A minibinder against bacterial arsenate reductase

The binder covered a surface of bacterial arsenate reductase made mostly of loops, together with a short stretch of helix. Arginines dominated this patch, with an asparagine, a cysteine, a serine, a glycine and a glutamate among them. All structures and binding effects described here were computed estimates, which experiments would need to confirm.

Target sequence: MSTNTLTIWHNPRCSKSRQTLQIIEDSGAEPAIVKYLETPPNAAELKAALSKLGISARDLLRKGEEEYKTLNLANADLSEDALIDAMVAHPKLIERPVVIKGDRAVLGRPPENVNELL

Starting binder, 72 residues: SRDELKEELKRYIRRKYRRFGGRFERAEREMERKVDQYFREFPNLPDEEVALMVLDDIQDIFEEAEAEIASR

The two are predicted to dock like this:
């Protein structure tokens, strides 16, 4: 039996996040549900997630959020660490849902991506 | 009332996204349909919670439409 638990960074208001969670639960798995807007990741956790996803911090930013504009996050000269710090300070900037299993992660957009971890 | 909140959300959507021109008319109509869909789909949740769910998702609809129009 697998000892790796799926963790989902869940936003219950987001349809993609709810659909992704439904796929996990329909498979019979019981994920650890982290409501990241209430219990946000720290910088180390976010860096680990990005490494497992295989993407940059810029690829994980929600560009439609007010803070994306007010913090001038479109500026290409901003460092990886600066973008990570912005997401830590303003977790609604984090694209969702992130699903993590051990050393692997997917972004549930589309929700069916999570099947790669099941 | 639920109907009044639904109309308020639709007016908000029109005002916020109208300034992006008529190229976004289909996306705007999809957002308005989402208002009706969510209030129908979640009849037992507080109206304010359903409204926040709609507002969370309409940003995705706008971003998808923007990407299609920009043709990057």
């Amino acid at each position: 039996m697998s000892t790796n638990t799926l963790t989902i960074w869940h936003n219950p208001r987001c349809s993609k996040s709810r659909q992704t969670l439904q796929i996990i639960e329909d498979s019979g798995a019981e994920p650890a549900i982290v409501k990241y807007l209430e219990t946000p990741p720290n910088a180390a956790e976010l860096k680990a997630a990005l490494s497992k996803l295989g993407i940059s911090a810029r690829d994980l930013l929600r560009k439609g959020e007010e803070e994306y504009k007010t913090l001038n996050l479109a500026n290409a000269d901003l460092s990886e660490d600066a973008l990570i710090d912005a997401m830590v300070a303003h977790p609604k900037l984090i694209e969702r849902p992130v699903v993590i299993k051990g050393d692997r992660a997917v972004l549930g957009r589309p929700p069916e991506n999570v099947n790669e971890l099941l | 009332s639920r109907d009044e909140l639904k109309e308020e959300l639709k007016r908000y959507i029109r005002r916020k996204y109208r300034r992006f021109g008529g190229r976004f008319e289909r996306a705007e109509r999809e957002m308005e349909r989402k208002v009706d869909q969510y209030f129908r789909e979640f009849p037992n949740l507080p109206d304010e919670e359903v409204a926040l769910m709609v507002l969370d998702d309409i940003q995705d609809i706008f971003e998808e439409a923007e990407a299609e129009i920009a043709s990057r």

The starting binder met the target with its third helix. Binder E49 formed a salt bridge with target R13, and binder L52, M53 and D56 lay against that same arginine. D56 also hydrogen-bonded to target N11 and paired with target R96, while binder D57 hydrogen-bonded to the side chain and backbone of target S15. Binder D60 bridged target R62, R96 and R109, and binder E63 hydrogen-bonded to the backbone of target G64. Both sat near the like charge of target E95. Every mutation below was made in the binder, on the best design so far.

The first candidate combined Y38F, E49D and D57L, and the predicted effect on binding was strongly negative. No reliable bound arrangement emerged. Y38, in the second helix, had only grazed target S15 and R18. However, E49D shortened the acid that reached target R13, and leucine at 57 could not supply the hydrogen bonds to S15. Either could have mattered, but the mutations were not separated.

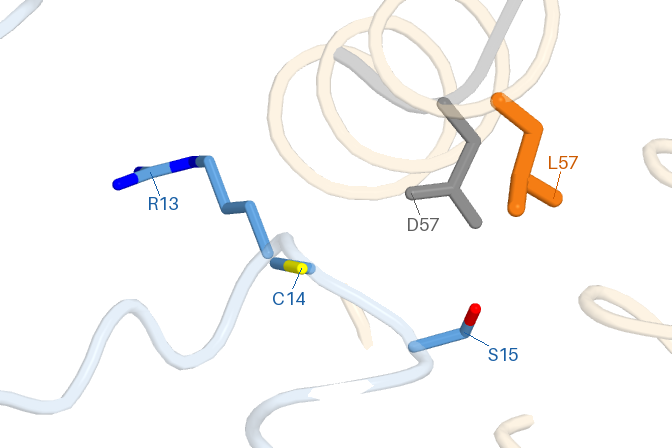
D57L is shown beside target R13, C14 and S15, with the old side chain gray, the new one orange and target residues blue. Here and below, any dashes link polar atoms that lie close in one sampled model; a bond that most other predictions lack is treated as absent in the text.

The binder bearing D56E was predicted to outperform the starting design. The glutamate kept the contacts with target N11, R13 and R96, and added contact with C14 and a salt bridge to R62. One extra methylene probably let the same negative charge reach further among the arginines. D56E was carried forward.

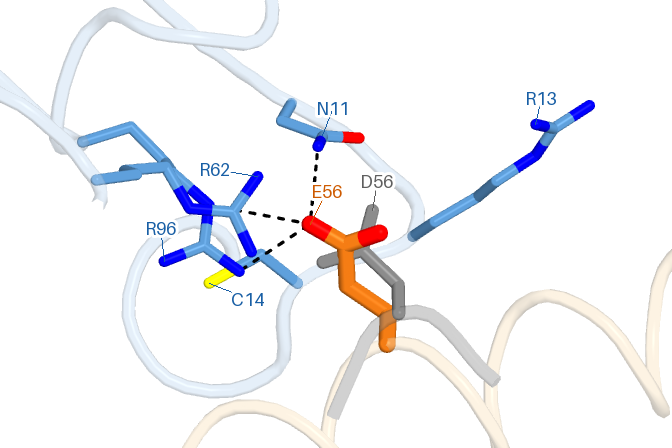
D56E is shown with target N11, R13, C14, R62 and R96.

With M53K, D60K and E63I, the modeled interface was far worse than that of the best design so far, and the binder found no dependable position. Lysines now stood where M53 had rested on target R13 and where D60 had paired with target R96 and R109, so charge repulsion was a plausible cause. Isoleucine at 63 also lacked a group to hydrogen-bond with target G64.

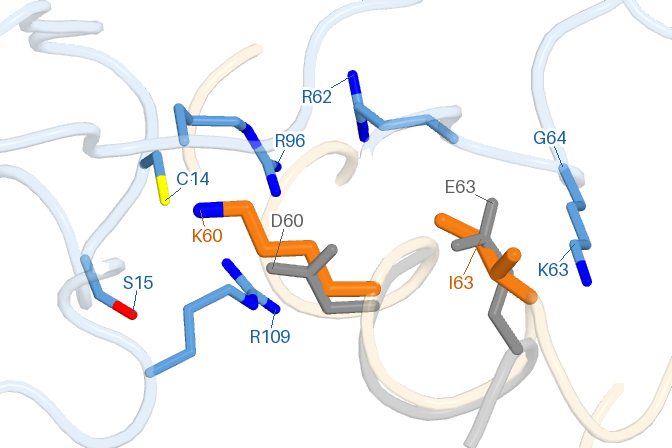
D60K and E63I are overlaid on the earlier design's pose near target R62, G64, R96 and R109.

Relative to the best design so far, P43A with E63D made the predicted interaction stronger. Position 43, in a loop, had no lasting target contact with either residue. The shorter acid at 63 gave up the hydrogen bond to target G64 and only brushed it. The contacts did not explain the gain, though they suggested that this bond was dispensable. Both mutations were kept.

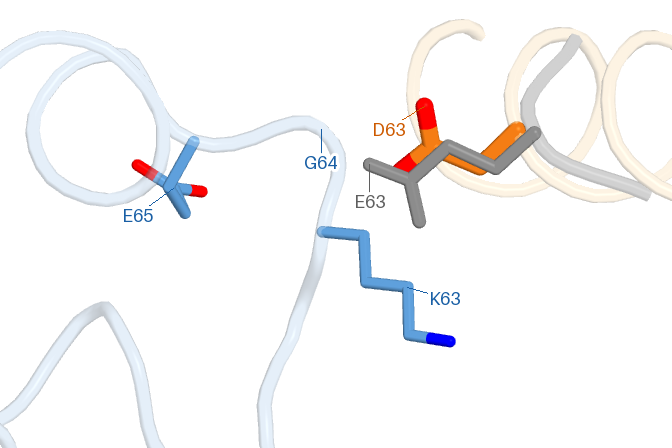
E63D is shown with target K63, G64 and E65.

When E49Y, M53Q and E64Y were modeled together, the complex was severely destabilized and had no trustworthy bound geometry. Binder E64 had made only glancing contact with target K16 and R109. The other two mutations removed the acid that paired with target R13 and made its methionine neighbor more polar, so disrupting the hold on R13 was a reasonable explanation.

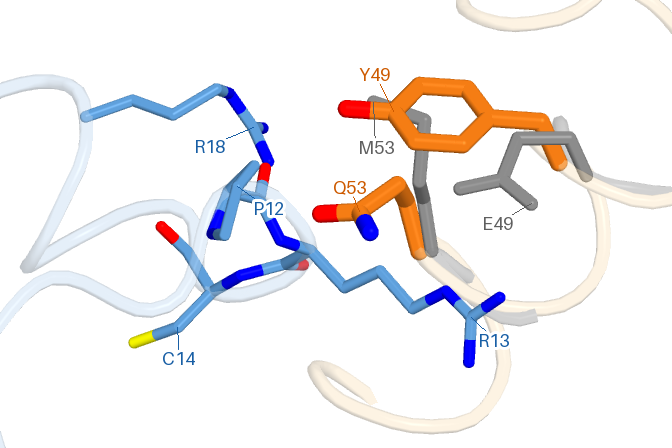
M53Q and E49Y are overlaid on the earlier design's pose near target P12, R13, C14 and R18.

Introducing E56R, D57M and Q59E sharply lowered predicted binding, leaving the binder without a convincing placement. Arginine at 56 put a positive charge where glutamate had paired with target R62 and R96, and methionine at 57 gave up the carboxylate that held target S15. Q59 had been at the margin, near target R62 and G64, and its contribution could not be separated out.

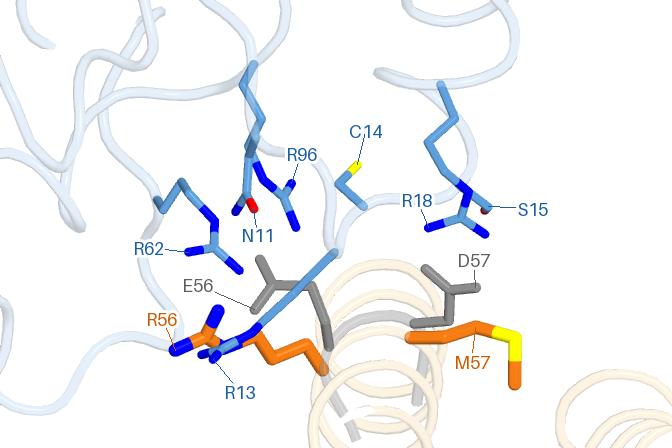
E56R and D57M are overlaid on the earlier design's pose near target N11, S15, R62 and R96.

The effect of Q59I alone on predicted binding was negative. Glutamine had skimmed target R62 and G64, whereas isoleucine pressed against G64, and binder Y38 gained a hydrogen bond to target R18. These added contacts did not account for the loss. A branched, nonpolar side chain may have suited this polar edge less well than a flexible amide.

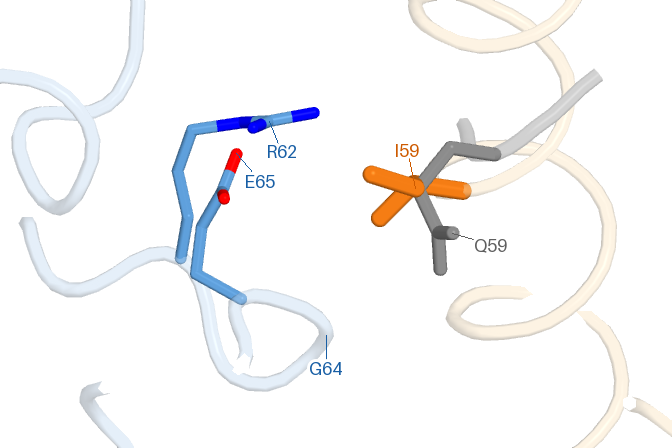
Q59I is shown with target R62, G64 and E65.

The binder bearing Y38H, F42Y and D60E was predicted to fall far short of the best design so far. Position 38 stayed marginal, the new tyrosine at the end of the second helix hydrogen-bonded to target R18, and binder M53 also reached R18. Yet E60 kept only the salt bridges to target R96 and R109, and both it and binder E56 lost target R62. The longer acid may have upset the shared charge network, although D60E was not tested alone.

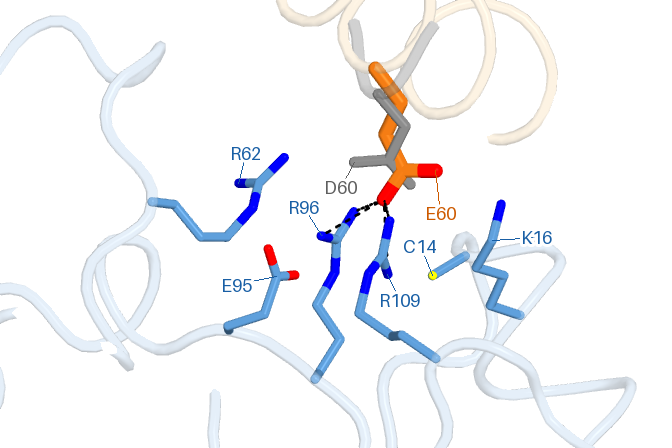
D60E is shown with target R62, E95, R96 and R109.

For E56F, D63E and E64R, the computed interface was much poorer than that of the best design so far, with no credible docking arrangement. Phenylalanine could replace neither the hydrogen bond from E56 to target N11 nor its salt bridges to R62 and R96. Positions 63 and 64 had been peripheral, although arginine at 64 would have brought positive charge near target K16 and R109.

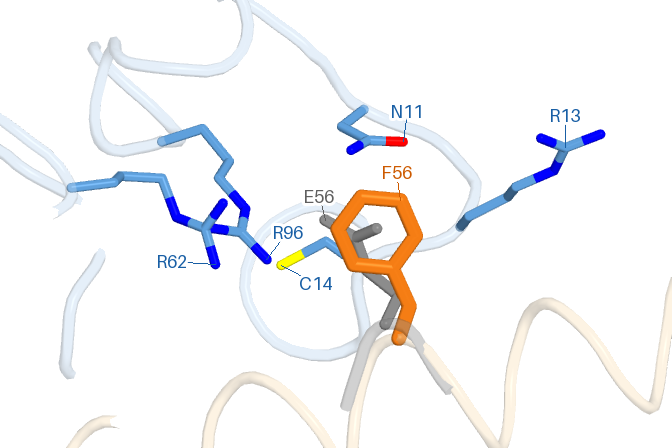
E56F is shown with target N11, R13, C14, R62 and R96.

Together, A27M and Q59I made the predicted interaction weaker. Position 27, in the second helix, had no persistent target contact before or after, and I59 again leaned on target G64. The result matched the direction of Q59I alone and left the role of A27M open.

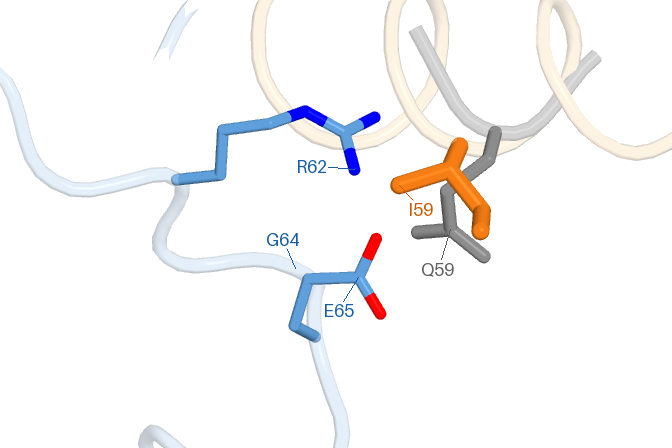
Q59I is shown beside target R62, G64 and E65.

When R19K was modeled, the complex was essentially unaffected. This swap in the first helix preserved the positive charge, and neither side chain engaged the target steadily. It was not kept.

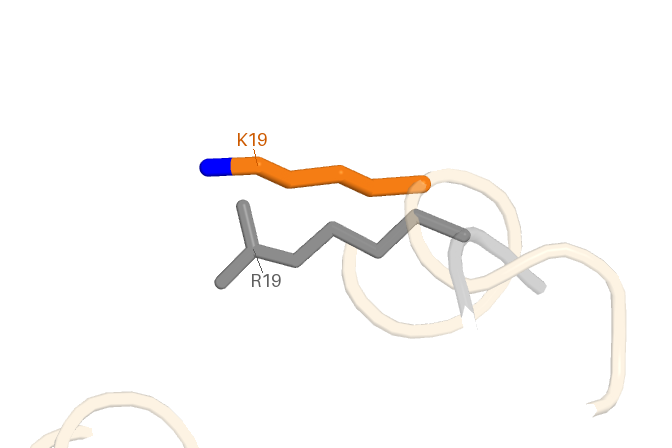
R19K is shown, with no target residue close enough to draw.

Introducing A67K left predicted binding about the same. Although it lay in the third helix, position 67 made no lasting target contact as alanine or lysine, which probably explained why the added charge was tolerated. The alanine was retained.

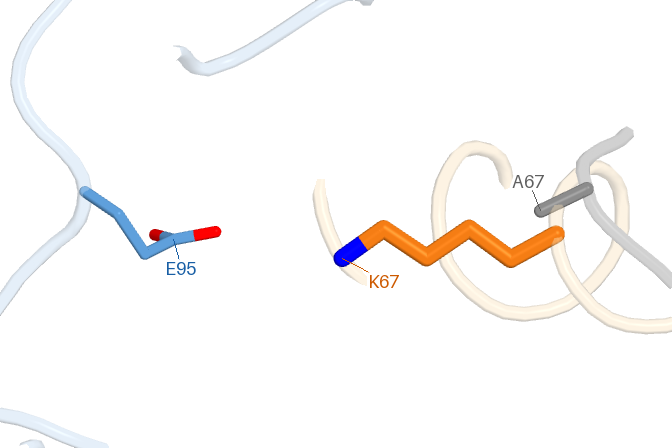
A67K is shown with target E95.

The combined effect of E25P, E30K and A65H on predicted binding was positive. Positions 25 and 30 in the second helix and 65 in the third had no steady hold on the target, before or after. An influence on the binder's own fold was possible, but the contacts offered no explanation and no single mutation could be credited. All three were carried forward.

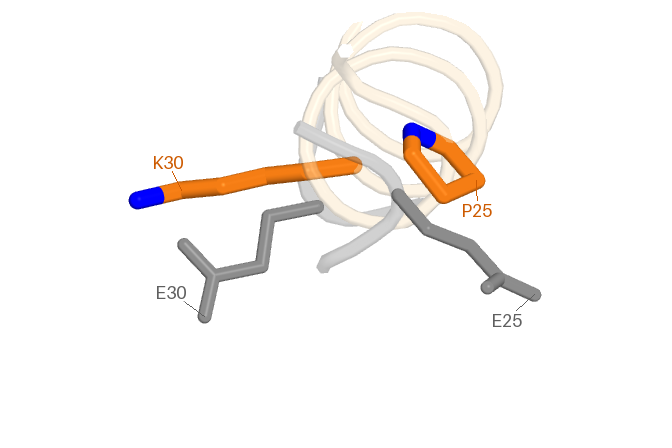
E25P and E30K are shown, with no target residue close enough to draw.

The binder bearing E4A, R19K and Y38H was predicted to perform much like the best design so far. The two first-helix positions stayed clear of the target, and histidine at 38 grazed target S15 and R18 as tyrosine had. Binder F42 settled against R18 and binder D57 against S15, without evident benefit, and the mutations were not kept.

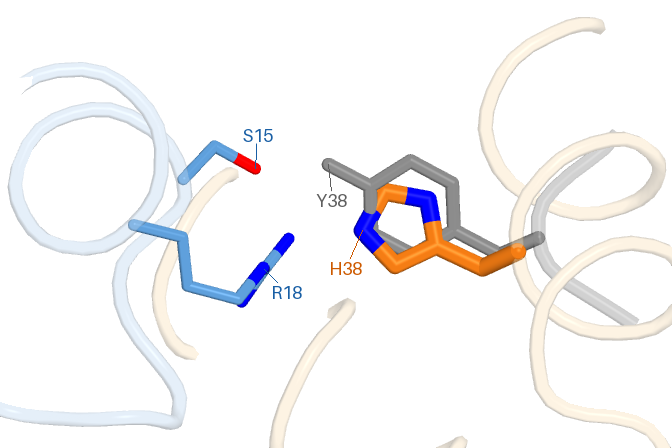
Y38H is shown with target S15 and R18.

With D47A and Q59I, the modeled interface was worse than that of the best design so far. Position 47, in the third helix, had no steady target contact either way, while I59 once more rested on target G64. Binder D63 gained a hydrogen bond to the G64 backbone, but binder E56 came near the like charge of target E65. That repulsion may have contributed, though Q59I had also scored poorly without it.

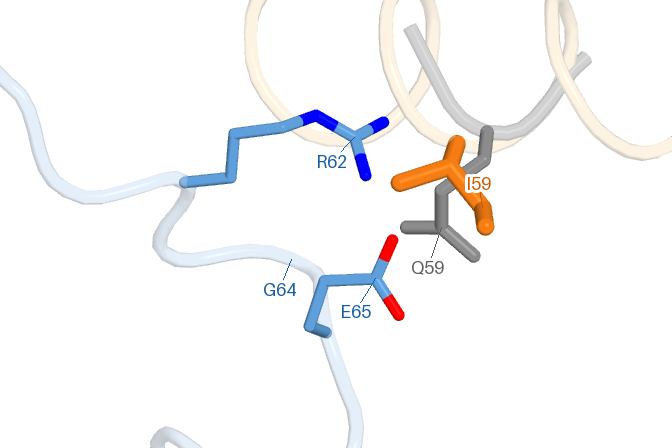
Q59I is shown near target R62, G64 and E65.

Relative to the best design so far, M53D made the predicted interaction far weaker, and no reliable complex formed. An acid beside target R13 might have seemed attractive, but methionine had offered a long, nonpolar surface for the arginine to lie against. Aspartate was probably too short and polar to do so, a reading consistent with the earlier candidates carrying lysine or glutamine here.

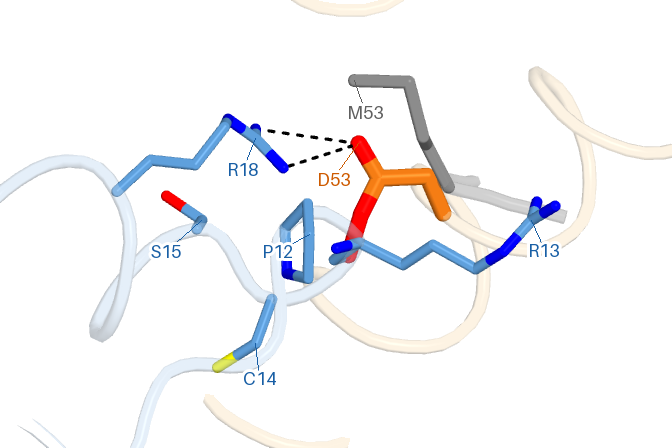
M53D is shown with target P12, R13, C14, S15 and R18.

When Y38H was modeled alone, the complex was about as stable as before. Histidine remained at the fringe of target S15 and R18, and binder F42 and D57 again drew against those residues. It was not kept, but its neutrality suggested that the large loss with Y38H, F42Y and D60E came from one or both of its companions.

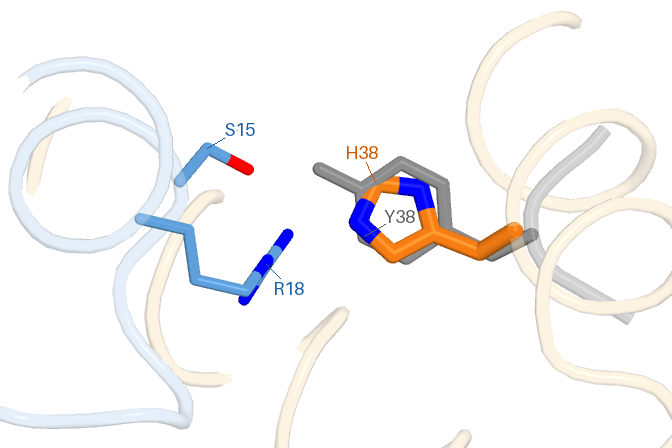
Y38H is shown beside target S15 and R18.

Introducing A27M and Q59I, now on the design containing P25, K30 and H65, lowered predicted binding. As before, M27 stayed off the target, and I59 traded the glutamine's light contact with target R62 and G64 for closer contact with G64. The changed background did not rescue the pair.

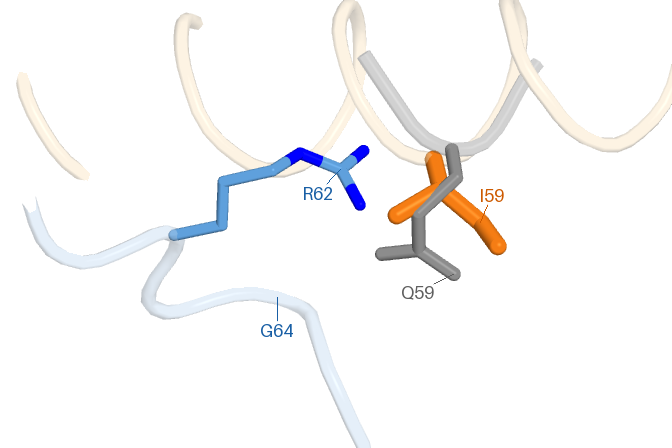
Q59I is shown with target R62 and G64.

The effect of A27M alone on predicted binding was negative. Neither residue made lasting contact with the target, so the interface did not explain the loss. The larger side chain might have disturbed the binder's own helices. Each member of the A27M and Q59I pair had therefore been unfavorable by itself.

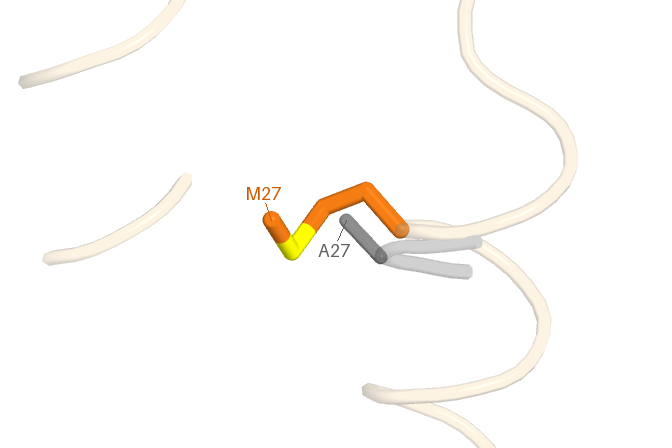
A27M is shown, with no target residue close enough to draw.

The best design overall carried E25P, E30K, P43A, D56E, E63D and A65H. Its modeled interface was confident, and it was predicted to bind far better than the starting design.

Final binder: SRDELKEELKRYIRRKYRRFGGRFPRAERKMERKVDQYFREFANLPDEEVALMVLEDIQDIFDEHEAEIASR

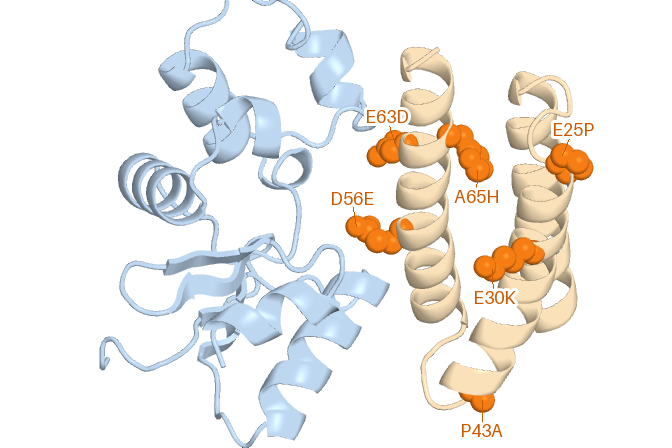
The whole final complex is shown with the target pale blue, the binder pale orange and side chains that differ from the start as orange spheres.

Against this target, the predictions favored an acidic helix face with a small nonpolar patch. Around target R13, they favored binder E49 for the salt bridge and L52 and M53 for nonpolar contact. Glutamate was preferred at binder position 56, where it reached target N11, R13, C14, R62 and R96. Aspartate at 57 held target S15, and aspartate at 60 bridged target R62, R96 and R109. The evidence was most direct for M53 and E56, since positions 49, 57 and 60 were changed only in combinations and L52 was never varied.

The predictions argued against positive charges facing the arginines, loss of the acids at 49, 56, 57 or 60, and even a change in acid length at 49 or 60. They also disfavored polar replacements for M53, isoleucine at 59 and methionine at 27. Extra contacts at the rim, with target R18 or G64, brought no dependable gain, so the favored designs were those that kept the central charge network and the nonpolar support for R13.